Client: A lone tryptophan sits near the end of my target, a Pseudomonas tail fiber assembly protein, within the site my 85-residue minibinder covers.

Target: MITLHILVPDLPPQEELPPPALDPVVAAQNQIAHLRAEADYAIRHLQDAVDIDDATAAELTTLKACKKYRVALSRVPEQEGYPLAIDWPAAS

Starting binder: SPPLSREEALRLLRILLRNMANAIEAMREDIARQEALEEAEEEEERRRRRRRRPLPSLAEILIRIYAPILNNQIQNAQYIMRQLL

The two are predicted to dock like this:
Amino acid sequence: MITLHILVPDLPPQEELPPPALDPVVAAQNQIAHLRAEADYAIRHLQDAVDIDDATAAELTTLKACKKYRVALSRVPEQEGYPLAIDWPAAS
Amino acid sequence: SPPLSREEALRLLRILLRNMANAIEAMREDIARQEALEEAEEEEERRRRRRRRPLPSLAEILIRIYAPILNNQIQNAQYIMRQLL
């Protein structure tokens, strides 16, 4: 197990750039979660503006794009190339 | 997980390279789109006479969205390429 060598106390702390290699599935799951969190944060702020009637046309367009992006992220594990050859959805 | 055969590695590598090209194109499009959004927000701010809520800057989008995507793709390409050794 790759994480086991990290558990061994004789390994010095490695420079975190780049981070330790991860199982491709774990890396994909972490990347999905990261991108989802970015979209959730943007949606929360944009939705607040809509809710108080303070959104611009650009903000409304961005809100819809963010929601479409979240849907596409939820479908990444269904891709034929998952987890190695992922077609990451565009933010638009 | 089981090692990839040479045939599988090459097939996945071709797909991954196409996906990397698509991600780069999406990034180029978002750079252009961000410029248009900034212009629209400036015009709206003048009309409303309000300070705008911060939208993510272009730098934030590149660092938070595109850099991790490209890094993931590069790491996966390296993984696949090592199967060909």
């Amino acid at each position: 197990m790759i994480t086991l060598h990290i558990l061994v106390p004789d390994l010095p702390p490695q420079e975190e750039l780049p981070p330790p290699a991860l199982d491709p599935v774990v890396a994909a799951q972490n990347q999905i979660a990261h991108l989802r969190a970015e979209a959730d944060y943007a949606i929360r702020h944009l939705q607040d503006a809509v809710d108080i009637d303070d959104a611009t046309a650009a903000e409304l367009t961005t809100l819809k794009a963010c929601k479409k992006y979240r849907v596409a992220l939820s479908r990444v594990p269904e891709q034929e190339g998952y987890p190695l050859a992922i077609d990451w959805p565009a933010a638009s | 997980s089981p090692p990839l055969s040479r045939e599988e590695a090459l097939r996945l590598l071709r797909i991954l390279l196409r996906n990397m090209a698509n991600a780069i194109e999406a990034m180029r499009e978002d750079i252009a789109r961000q410029e248009a959004l900034e212009e629209a927000e400036e015009e709206e701010e003048r009309r409303r006479r309000r300070r705008r809520r911060p939208l993510p800057s272009l730098a934030e989008i590149l660092i938070r969205i595109y850099a991790p995507i490209l890094n993931n793709q590069i790491q996966n390409a390296q993984y696949i390429m090592r199967q060909l050794l």

Consultant: Every structure and binding outcome here is computed, not measured. Edited residues are the binder's, and the partners they touch are the target's.

Client: The first trial combines N22R, P56I and Q73M. N22 grazes D87, loop residue P56 has no steady partner, and Q73 rests on W88. Does affinity improve?

Consultant: Yes, predicted affinity improves, making this the baseline. R22, in helix 1, forms a salt bridge with D87 and hydrogen-bonds to W88's backbone, while M73, in helix 2, stays against W88. Either may help, but no edit is isolated.

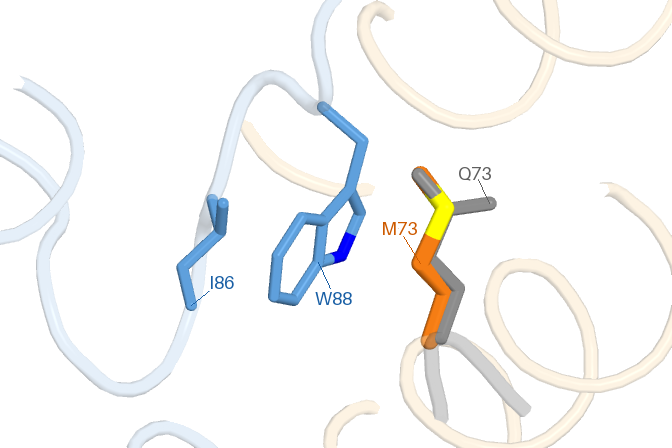
Q73M beside target I86 and W88, with the old side chain gray, the new orange and target residues blue. Each close-up shows one of several predicted models, with close polar atoms joined by dashes; only those that persist from model to model count as bonds in the text.

Client: A26 skims A90, and R64 pairs with E38. Are A26Y and R64W enhancing, neutral or detrimental?

Consultant: Neutral in prediction, so the baseline stays. Y26 lies against P89 and A90, perhaps offsetting the salt bridge that W64 cannot make.

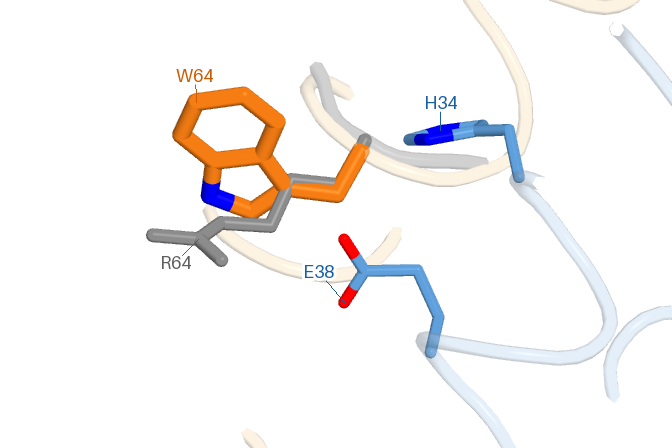
R64W beside target H34 and E38.

Client: How would N19Q, R52K and Y79A change the interaction? N19 hydrogen-bonds to the A85 and I86 backbone, R52 pairs with D54 and E59, and Y79 covers P24 and L84.

Consultant: They would weaken it, by prediction. Q19 keeps the backbone bonds, but K52 and A79 lose their partners and the binder shifts. The longer amide or missing ring could be responsible.

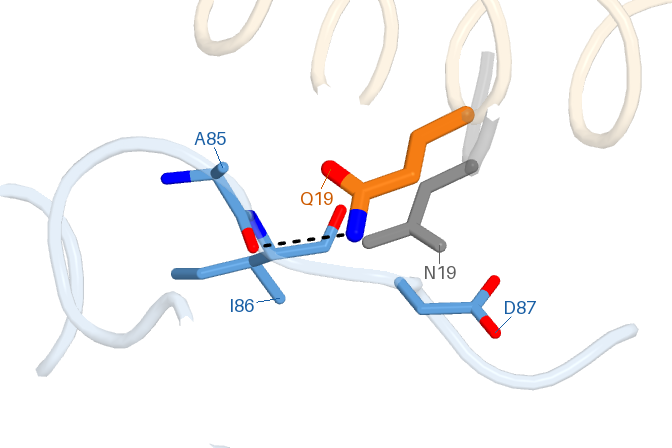
N19Q beside target A85, I86 and D87.

Client: What should L16F and R33H do to binding? L16 touches A85, and R33 hydrogen-bonds to S92.

Consultant: Probably nothing, as modelled. Both replacements make only glancing contact, though new contacts from binder L12 and D30 may compensate.

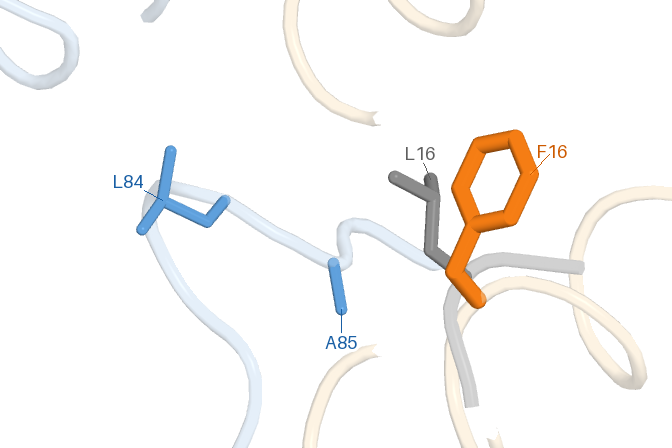
L16F beside target L84 and A85.

Client: Do R22E and N76Q improve affinity? R22 pairs with D87, and N76, in helix 2, hydrogen-bonds to the P83 and L84 backbone.

Consultant: No, predicted affinity drops sharply, and the binder's placement is too uncertain to read contacts. Glutamate may repel D87, and glutamine may be too long for those bonds.

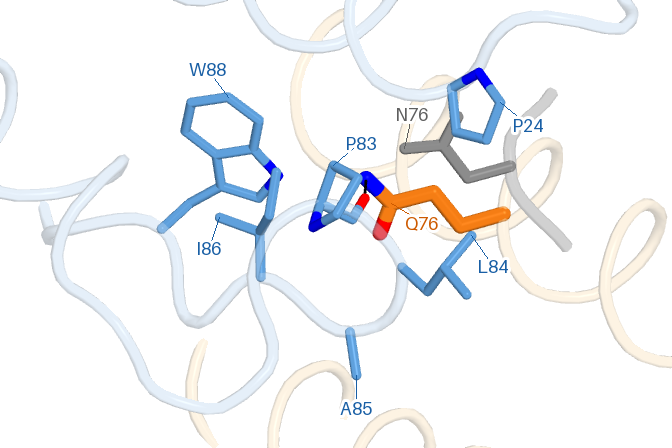
N76Q near target P83, L84 and W88.

Client: How do you classify R22N and N76Y, which replace that same salt bridge and backbone partner?

Consultant: Strongly detrimental, in prediction. N22 loses D87, Y76 meets P24 and L84 without hydrogen bonds, and the binder shifts, its N72 leaving W88. The ring probably cannot stand in for a small amide.

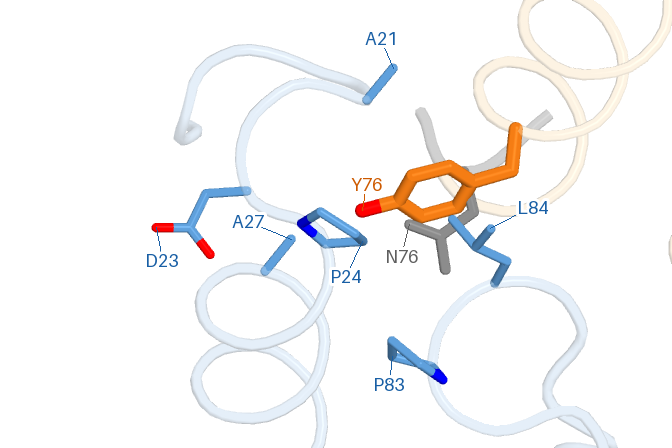
N76Y near target P24, P83 and L84.

Client: Loop residue L4 brushes L84, and N19 holds the A85 and I86 backbone. How would L4W and N19K change things?

Consultant: They would greatly weaken predicted binding. W4 settles on L84, while K19 gives up the backbone bonds and pairs with D87, which binder R22 loses. That looks like a poor exchange.

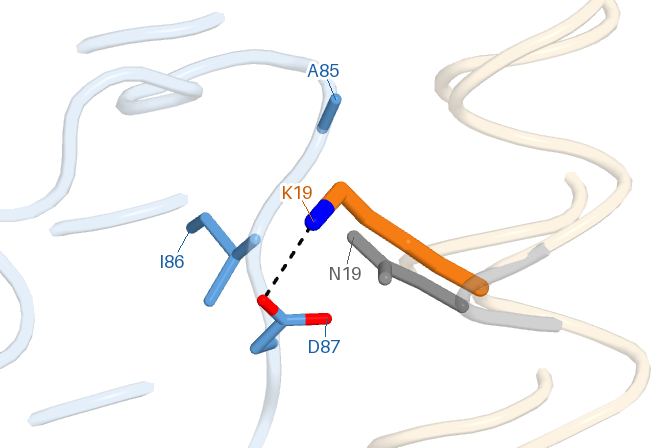
N19K beside target A85, I86 and D87.

Client: What do you expect from Y66F and I80M in helix 2? Y66 touches A91, and I80 touches L84.

Consultant: Probably no change in computed binding. F66 leaves A91 and M80 only skims L84, suggesting neither contact is essential.

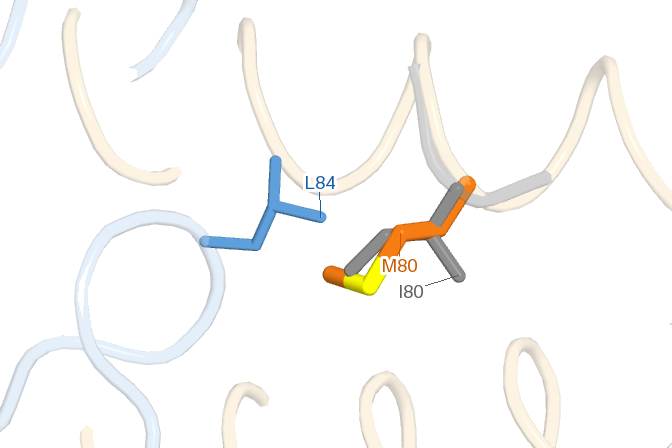
I80M beside target L84.

Client: Do I15E and R52K raise affinity? I15 rests on A85, and R52 reaches from the loop to D54, T56 and E59.

Consultant: No, predicted affinity is steady. E15 still meets A85, and K52 has no lasting partner. R52's salt bridges seem dispensable, which points to N19Q or Y79A for the earlier loss.

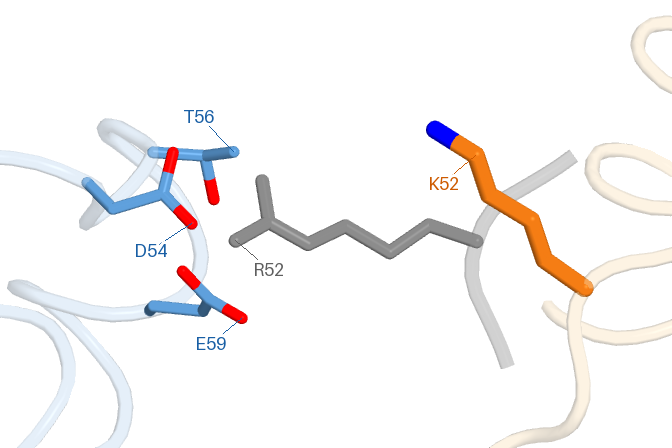
R52K near target D54, T56 and E59.

Client: How would you class N19S and R22A? The old residues bond to the A85, I86 and W88 backbone and pair with D87.

Consultant: Detrimental, as modelled. S19 merely touches D87, A22 has no steady partner, and binder N76 loses its bond to P83. Serine is probably too short to replace asparagine.

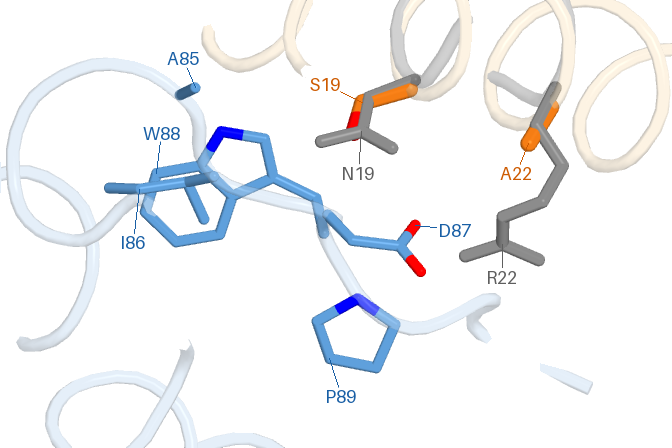
N19S and R22A along target A85 to P89.

Client: I69 lies against L35 and W88, and N72 hydrogen-bonds to W88. How would I69M and N72W alter the interaction?

Consultant: They are predicted to weaken it severely. M69 keeps only W88, while W72 spreads over A28, Q31, L84, I86 and W88. The binder shifts and loses contacts at H34, L35 and E38, so the added bulk may pry it from that target helix.

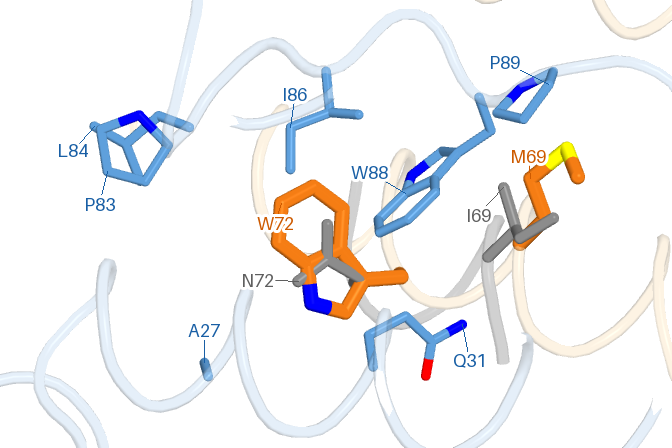
N72W and I69M near target Q31, L84 and W88.

Client: What should R52H with N76Y do? R52 pairs with D54 and E59, and N76 bonds to the P83 and L84 backbone.

Consultant: Probably weaken computed binding a great deal. H52 keeps E59, but Y76 again trades hydrogen bonds for contact with P24 and L84, and binder N72 leaves W88.

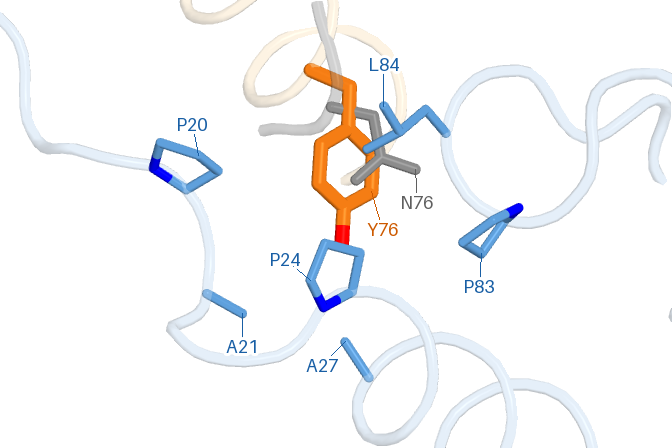
N76Y near target P24, P83 and L84.

Client: At those same contacts, does R52H with N76R improve affinity?

Consultant: No, predicted affinity falls steeply. H52 has no steady partner, and R76 sits on P24 and L84 without the backbone bonds. Since losing R52's contacts can be tolerated, position 76 is the likelier cause.

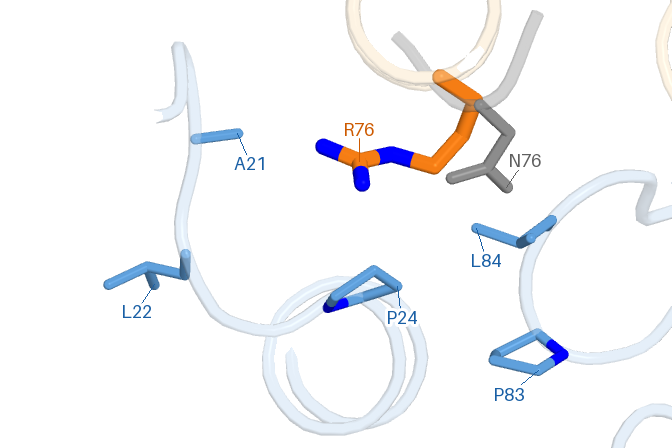
N76R near target P24, P83 and L84.

Client: Are R22N, N72I and Y79I enhancing, neutral or detrimental? R22 pairs with D87, N72 bonds to W88, and Y79 covers P24 and L84.

Consultant: Neutral, by prediction, so the first trial's design remains the baseline. N22 loses D87, I72 fits against A27, Q31 and W88, and I79 keeps L84. The salt bridge and W88 hydrogen bond appear replaceable, perhaps by nonpolar contact.

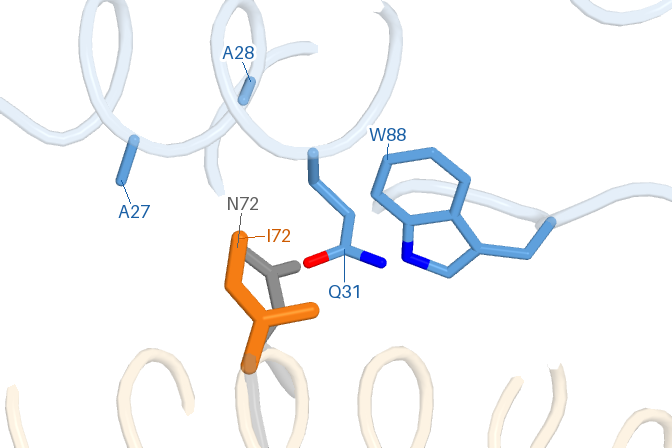
N72I among target A27, A28, Q31 and W88.

Client: How would I15L and A59T affect the interaction? I15 touches A85, and A59 has no steady partner.

Consultant: They would strengthen predicted binding, and both join the baseline. L15 still touches A85, T59 stays free of the target, and binder I56 now nestles against A42, H45 and L46. The edited residues' own contacts don't explain the gain.

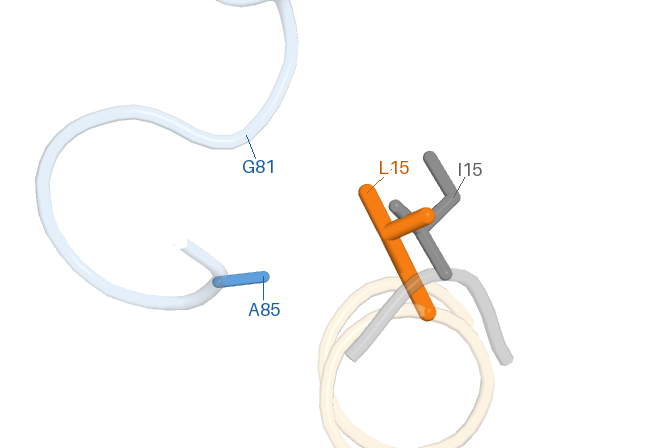
I15L beside target G81 and A85.

Client: What do you expect of L16N and L58F? L16 rests on A85, and L58, in helix 2, on T62.

Consultant: Probably stronger binding, as computed, so both are kept. N16 retains A85 and hydrogen-bonds to the L84 backbone, though binder N76 loses its own bond there. F58 reaches C66 as well as T62. Either the amide or the larger ring could account for it.

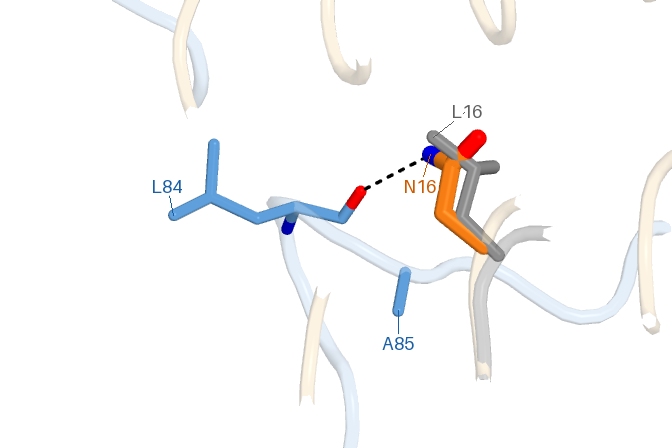
L16N beside target L84 and A85.

Client: Which design is best overall?

Consultant: That one, carrying I15L, L16N, N22R, P56I, L58F, A59T and Q73M. It is predicted to bind far better than the start, with a confidently modelled interface.

Final binder: SPPLSREEALRLLRLNLRNMARAIEAMREDIARQEALEEAEEEEERRRRRRRRPLISFTEILIRIYAPILNNMIQNAQYIMRQLL

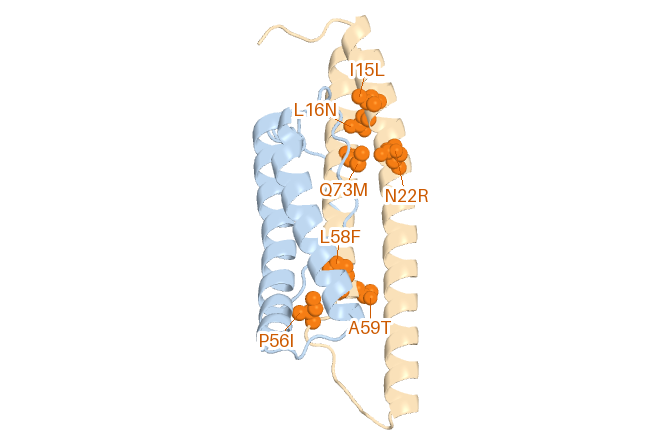
The final complex, with the target pale blue, the binder pale orange and changed side chains as orange spheres.

Client: What does this target want from a binder?

Consultant: The predictions favor small amides bonding to the backbone of the target's P83 to I86 loop, above all binder N19 and N76. Every trial replacing either fares worse, though always alongside other edits. Binder N16 joins them, and R22 complements target D87 without seeming essential.

They also favor nonpolar side chains: binder I69 and M73 on target W88, I56 and F58 against the target's helices, and Y79 on target L84. Binder positions 15, 52, 64, 66 and 80 tolerate some substitution. Position 72 accepts asparagine or isoleucine, while designs with tryptophan there, lysine at 19, glutamate at 22 or a longer side chain at 76 are strongly disfavored.